Designing a minibinder against a Planobispora STAS domain

Alanine-rich helices pose an awkward chemical problem for a binder. Their small side chains offer little to grip, while the histidines and arginines among them bring polar groups that need accommodating. The site on this target, a STAS domain-containing protein from Planobispora, had just that mixture.

The target sequence: MSEGEHSSAGLHAEVEPYDDLTVLHLTGHLSGVTAPMLHVLLARELAARVPPVVIVDVRALDAIDSSGWAILDAADRHARDSGGRVIVTGADGAASGRRRPPGTVLR

The 67-residue starting binder: KKKKKKKKKKKEKKKEKELDLMVKFFLRLISDVKGVDPKKYLKALMNYFEDEEEAEAFIKKLEEALA

The predicted pose of the binder on its target:
Amino acid sequence: MSEGEHSSAGLHAEVEPYDDLTVLHLTGHLSGVTAPMLHVLLARELAARVPPVVIVDVRALDAIDSSGWAILDAADRHARDSGGRVIVTGADGAASGRRRPPGTVLR
Amino acid sequence: KKKKKKKKKKKEKKKEKELDLMVKFFLRLISDVKGVDPKKYLKALMNYFEDEEEAEAFIKKLEEALA
């Protein structure tokens, strides 16, 4: 059993459901390698409610690349079309040093 | 029995929404992000579907969207 090799970045999502929204707490790295997990998770959470409201907490993420931001942006666009929102919180720390996407962070 | 049929129809509608969103997110990603290999990303997505039927339905919708 070789569990000692953890050189690849991982993503973990803790799902915290409430009556009218879900909070996703992300840890690890959100990149092209791990974005597929978030891709599916967001699609399912957004399809589960009317209106779709999801808060994505990225405070504990070590890195977010353009793939991660693109998934979050696509999810928020859908949510707005359906009367909801995807709200990204904790991104003001600039974990990746990238520009903040408009409409995915409430201030 | 009528409740069961109505509930099944509701679940099929929800599944279709999930698949539509998954395709939309995929297409936006490969369009917006340079350096993403679509085949590699697609293979990774398959690991997170609930079953083979969901994966097959996703592929069908993706092919329709790319046509």

Every structure and binding outcome here was computed, and none was measured. In the starting model, the binder's first helix lay across the target's H39, A43, A47 and A74, and its second helix covered the target's P36. Each design was compared with the template, meaning the best sequence up to that point.

Design 1. The Y48N and F49I variant was predicted to bind more strongly than the starting sequence. At the binder's position 48, in the second helix, tyrosine had contacted the target's P36, M37, V40 and R44, whereas asparagine touched only M37. In the adjoining loop, a faint contact moved from the target's R44 to V40. The binder's E18 also gained a salt bridge to R44, which may have helped, though neither mutation could be credited separately. This became the template.

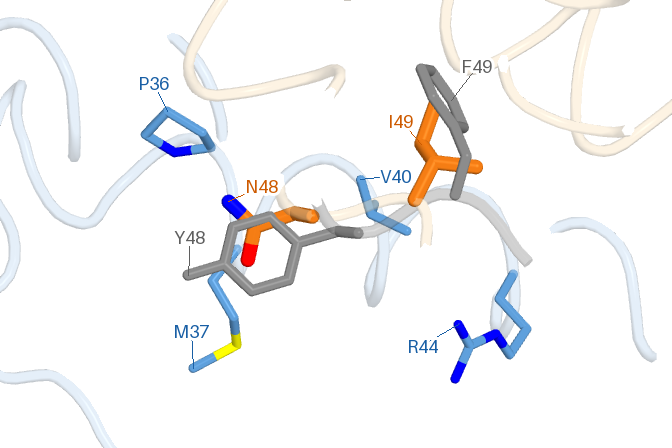
Y48N and F49I near the target's P36, M37, V40 and R44, with old side chains in gray, new ones in orange and target residues in blue. Only one of the repeated predictions is pictured each time, with dashes for its possible hydrogen bonds; the discussion ignores those that don't recur across predictions.

Design 2. For R28Y with L29R, the prediction came back worse than for the template. In the first helix, tyrosine kept position 28's contacts with the target's A74 and R77 while removing a positive charge near R77. However, R29 placed a new charge against the target's nonpolar A70 and I71, a possible cost that the pairing left unproven.

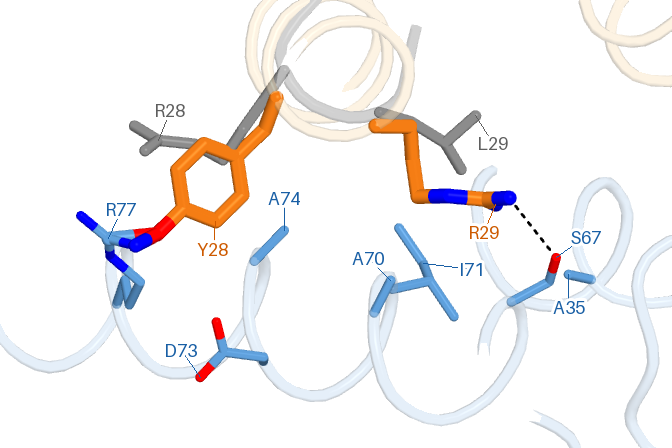
R28Y and L29R beside the target's A70, I71, A74 and R77.

Design 3. Given F25L, the binder was expected to fall far short of the template. The phenylalanine had reached from the first helix to the target's H39, L42, A43, L46, I71, A74, A75 and H78. Leucine is also hydrophobic but smaller, and it lacks the flat ring. The variant could not be placed reliably on the target, so there were no new contacts to explain the drop.

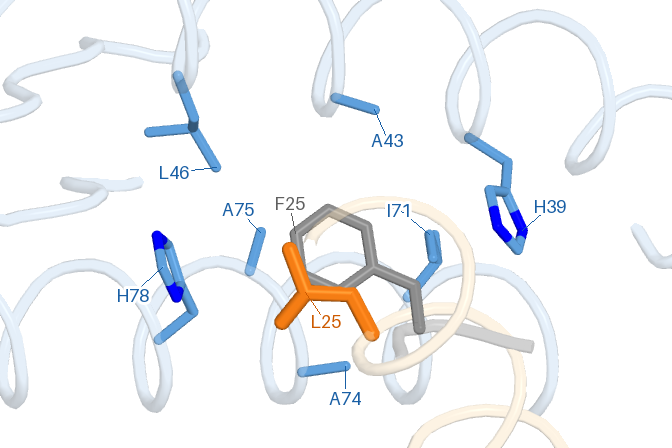
F25L laid onto the earlier pose, among the target's H39, A43, L46, I71 and A74.

Design 4. I49G made a much weaker binder in the prediction. The loop isoleucine had only grazed the target's V40, and glycine made no consistent contact. Farther away, the binder's E18 lost its salt bridge and F25 lost the target's I71. So small a direct contact hardly explained the result, and glycine's flexibility may have unsettled the binder itself.

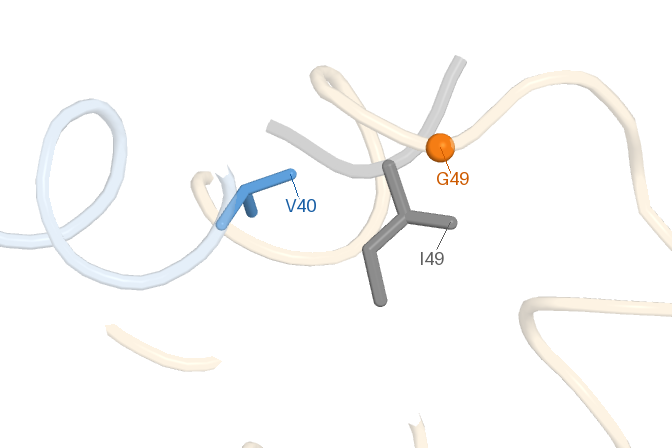
I49G beside the target's V40.

Design 5. With F25I, the computed outcome was far worse than the template's. Isoleucine kept the target's A43, L46 and H78 and added A47, but let go of H39, L42, I71, A74 and A75. The binder shifted, breaking its E18 salt bridge. A shorter side chain, branched close to the backbone, apparently could not span both target helices.

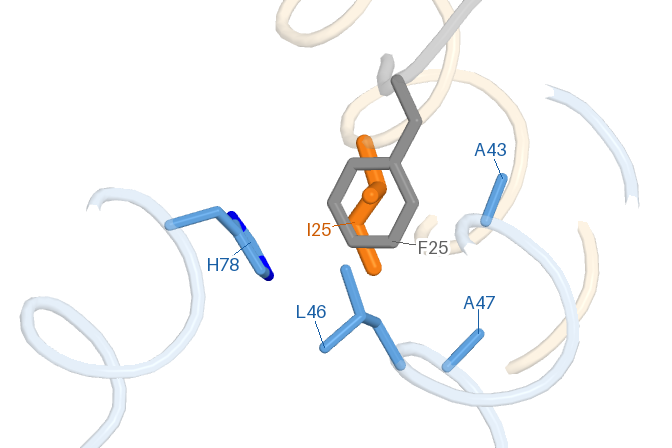
F25I near the target's A43, L46, A47 and H78, with the old binder laid onto the new pose.

Design 6. E18D was expected to fall short of the template. The first-helix glutamate had rested against the target's A43 and paired with R44. Aspartate still touched R44 but lost both the salt bridge and the A43 contact. With the charge unchanged, the likely problem was reach, since aspartate is one methylene shorter.

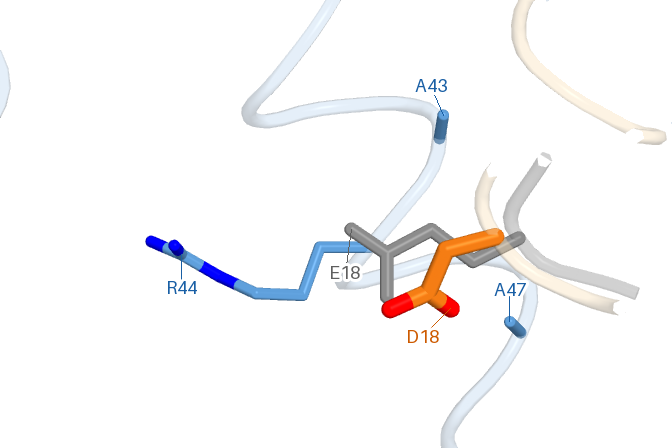
E18D beside the target's A43, R44 and A47.

Design 7. The V33L variant was modelled as a roughly equivalent binder. Valine, in the loop after the first helix, had skimmed the target's S66, S67 and A70, and leucine sat more firmly against the two serines. Extra hydrocarbon on this polar edge seemed to offer little, and the template kept valine.

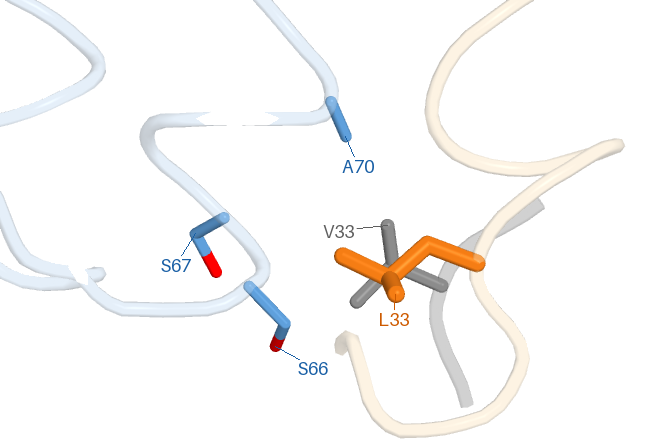
V33L beside the target's S66, S67 and A70.

Design 8. For F25Y, the prediction was far worse than for the template. Tyrosine hydrogen-bonded to the target's S82 and contacted A43, L46, A47 and H78, but in a displaced pose that gave up H39, L42, I71, A74 and A75. The binder's E18 salt bridge went too. The added hydroxyl probably suited phenylalanine's largely nonpolar seat poorly, even with the ring preserved.

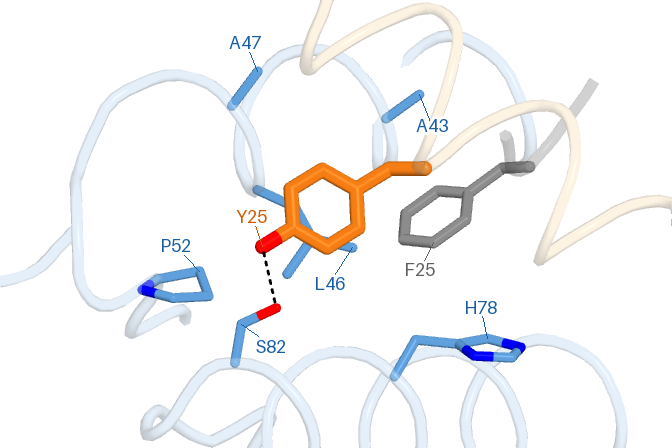
F25Y near the target's A43, L46, H78 and S82, with the old binder laid onto the new pose.

Design 9. Given K14E and L45Y, binding was expected to fall well below the template's. The binder's K14, in the first helix, had touched the target's A48, while glutamate found no lasting partner. In the second helix, the bulkier Y45 kept the target's H39 but traded P36 for V40. A new salt bridge from the binder's D32 to the target's R77 accompanied the loss of E18's bridge to R44. Either mutation could have been responsible.

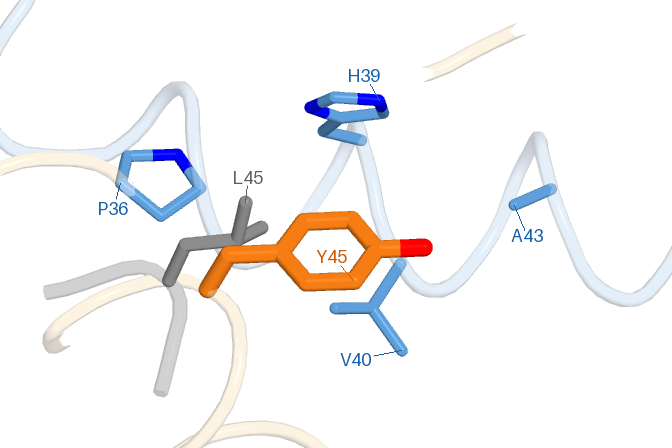
L45Y among the target's P36, H39, V40 and A43.

Design 10. L21I gave a binder of about the same predicted strength. Both isomers reached from the first helix to the target's A43, L46, A47 and H78, suggesting that this patch accepted either shape of hydrocarbon. Leucine stayed.

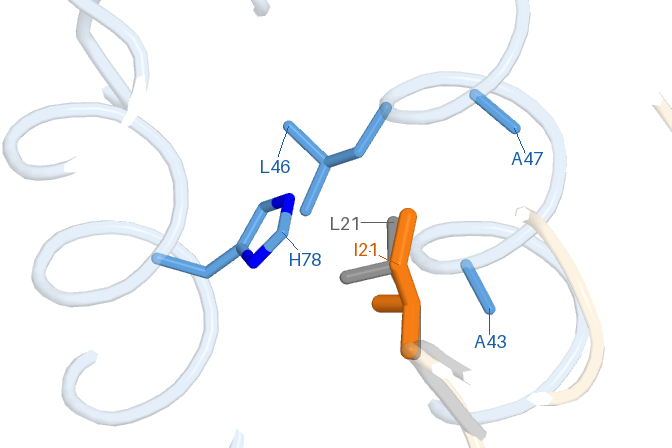
L21I against the target's A43, L46, A47 and H78.

Design 11. With R28L, the computed outcome was about level with the template's. Leucine removed the like-charge pairing with the target's R77, but also lost contact with that residue, keeping only A74. Removing the positive charge was apparently not enough in itself, and the mutation was not kept.

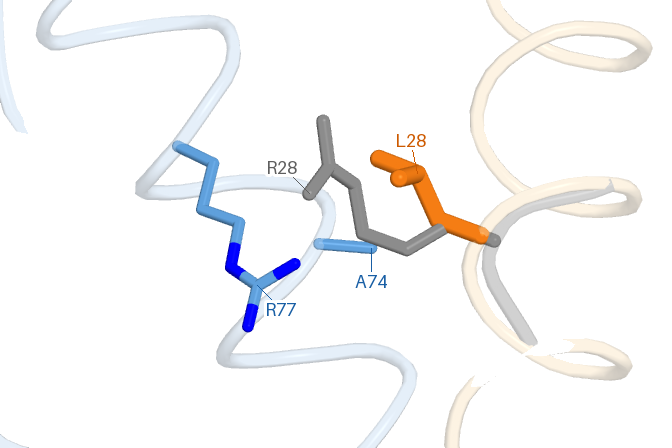
R28L beside the target's A74 and R77.

Design 12. M22F together with L45S was expected to fall short of the template. In the first helix, methionine had made a backbone hydrogen bond to the target's H39, which phenylalanine lost while adding contact with R44. Serine at the binder's position 45 hydrogen-bonded to the backbone of the target's P36 but left H39. The pose moved and E18's salt bridge broke. Both positions had thus released H39, though their shares of the cost were unclear.

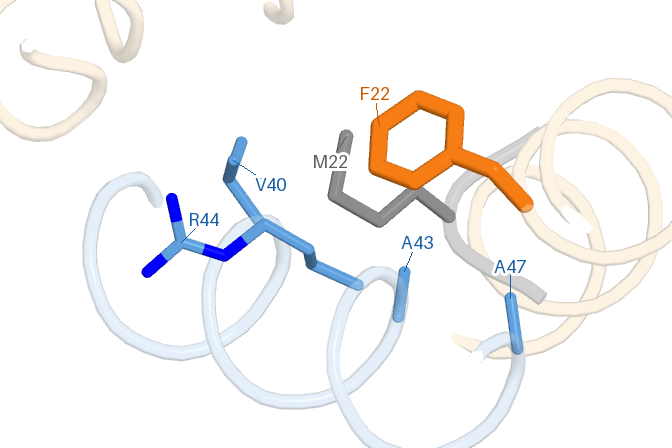
M22F near the target's V40, A43 and R44, with the old binder laid onto the new pose.

Design 13. The N48F variant was predicted to bind about as well as the template. Where asparagine had touched only the target's M37, the ring also reached S8, P36 and V40. That wider coverage brought no clear gain, so position 48 looked tolerant, and asparagine remained.

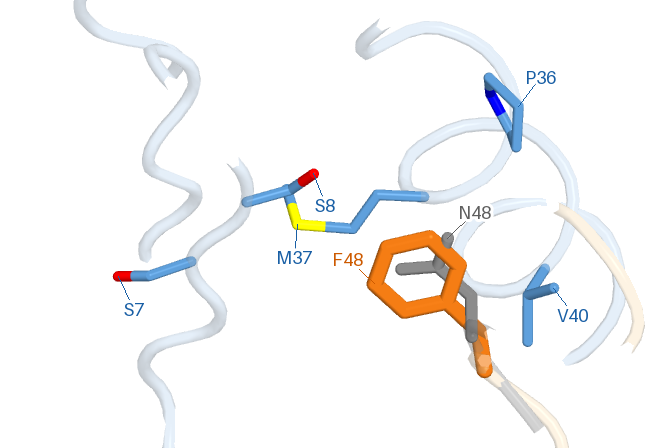
N48F near the target's S8, P36, M37 and V40.

Design 14. For R28Q, the prediction came back better than for the template. Glutamine kept arginine's contacts with the target's A74 and R77, shed the positive charge and hydrogen-bonded to the target's D73. The binder's K24 also gained contact with the target's H78. Since leucine had only broken even here, the advantage plausibly came from a neutral side chain that was also long and polar. This became the new template.

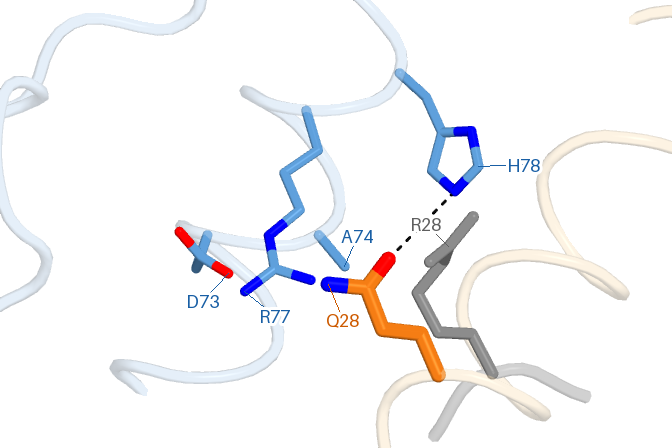
R28Q beside the target's D73, A74, R77 and H78.

Design 15. Given L21V and Q28S, the binder was expected to fall short of the new template. Valine still met the target's A43, L46 and H78, and added A47. Serine, however, lost the hydrogen bond to the target's D73 and only brushed A74 and R77. The binder's E18 salt bridge also disappeared. Shortening both side chains may have loosened the first helix.

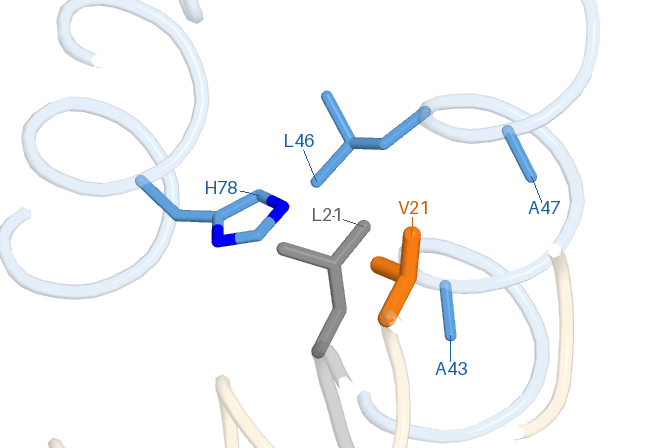
L21V against the target's A43, L46, A47 and H78.

Design 16. The F25L and A44G variant was a roughly equivalent binder in the prediction. Leucine held the target's H39, A43, I71 and A74 but lost L42, L46, A75 and H78. Glycine, in the second helix, loosened the contact with the target's P36. The binder's K24 gained a hydrogen bond to the target's H78, while Q28 lost its bond to D73. F25L had fared much worse in design 3, so its cost evidently depended on context. The contacts did not reveal whether G44, Q28 or both made the difference, and the template was retained.

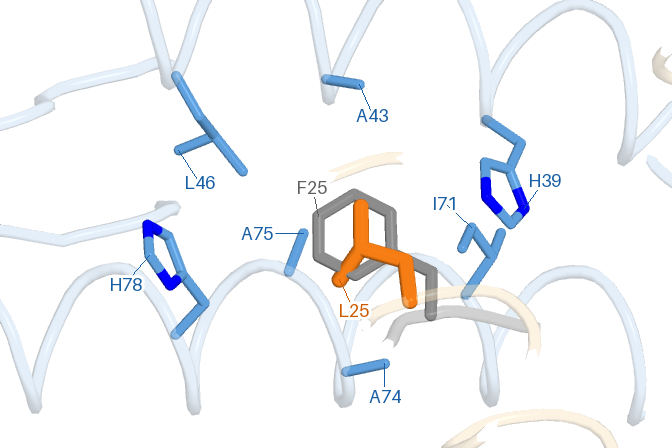
F25L among the target's H39, A43, L46, I71 and A74.

Design 17. With L21I and Q28D, the computed outcome was worse than the template's. Isoleucine kept leucine's contacts and added the target's A47. Aspartate formed a salt bridge with the target's R77, as did the binder's D32, but it gave up glutamine's packing and the bond to D73. L21I had been neutral on the earlier template, which pointed to Q28D, perhaps because it was short and brought negative charge near the target's D73.

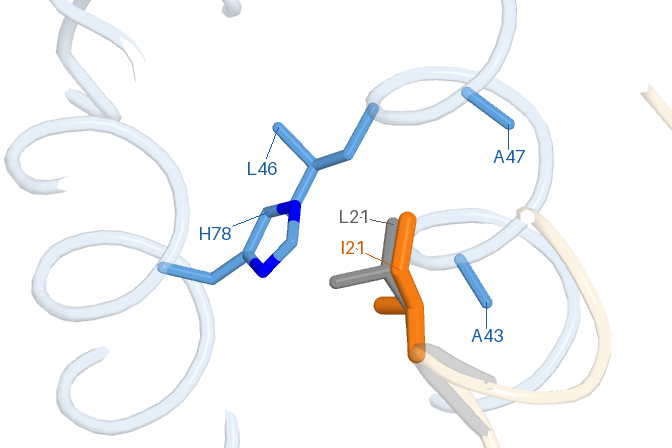
L21I beside the target's A43, L46, A47 and H78.

Design 18. F25M with Q28F was expected to fall far below the template. The pair exchanged the binder's broadly contacting ring for a flexible chain and removed the amide that had bonded to the target's D73. No dependable pose emerged, leaving the two effects unresolved.

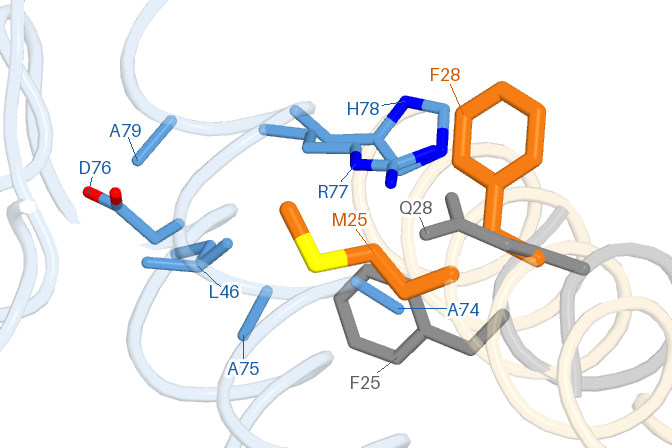
F25M and Q28F laid onto the earlier pose, near the target's L46, A74, R77 and H78.

Design 19. Y41I made a much weaker binder in the prediction. The second-helix tyrosine had lain against the target's P36 and H39 and hydrogen-bonded to the histidine. Isoleucine offers neither a ring nor a hydroxyl, and the model found no convincing placement for the variant. Either feature could have mattered.

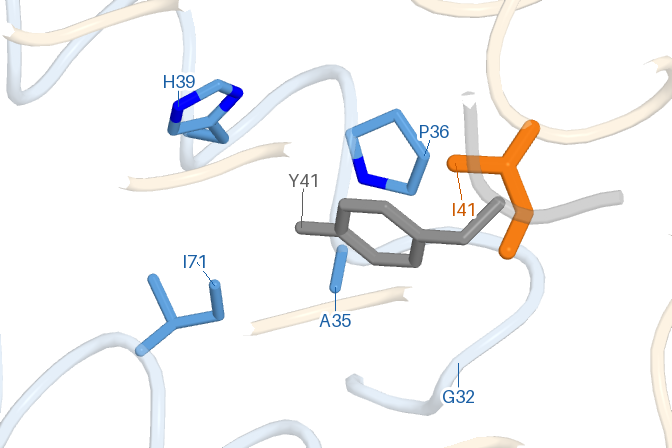
Y41I laid onto the earlier pose, near the target's A35, P36 and H39.

The best overall was design 14, carrying Y48N, F49I and R28Q. It was predicted to bind far better than the starting sequence, with a confidently modelled interface.

Its sequence: KKKKKKKKKKKEKKKEKELDLMVKFFLQLISDVKGVDPKKYLKALMNNIEDEEEAEAFIKKLEEALA

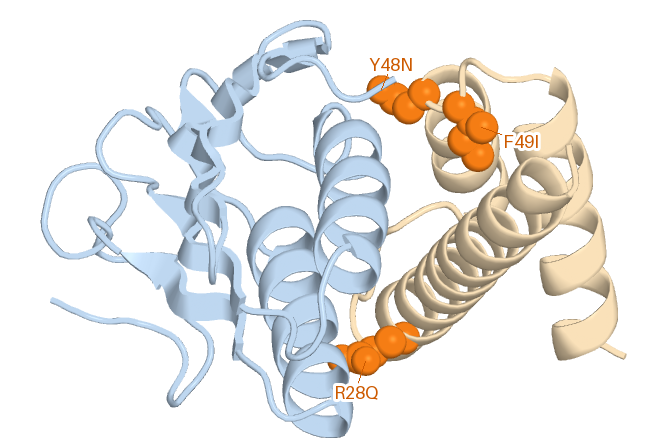
The final complex, with the target in pale blue, the binder in pale orange and side chains that differ from the start as orange spheres.

For this target, the predictions favored a hydrophobic center with polar partners at its edges. At the binder's position 25, they preferred phenylalanine spanning the two target helices, supported by leucine or isoleucine at 21. Tyrosine at 41 suited the target's P36 and H39, and M22 and L45 accompanied it around H39 in the best model. At the edges, they favored glutamate at 18, long enough to pair with the target's R44, and neutral glutamine at 28, within reach of D73.

The predictions argued against isoleucine or tyrosine at the binder's position 25, and leucine there held up only in one context. They also disfavored isoleucine at 41, glycine at 49, and shorter side chains at 18 and probably 28. Extra hydrophobic bulk at 33 or 48 brought no predicted gain, and new hydrogen bonds or salt bridges did not pay when they came with a displaced pose or lost packing.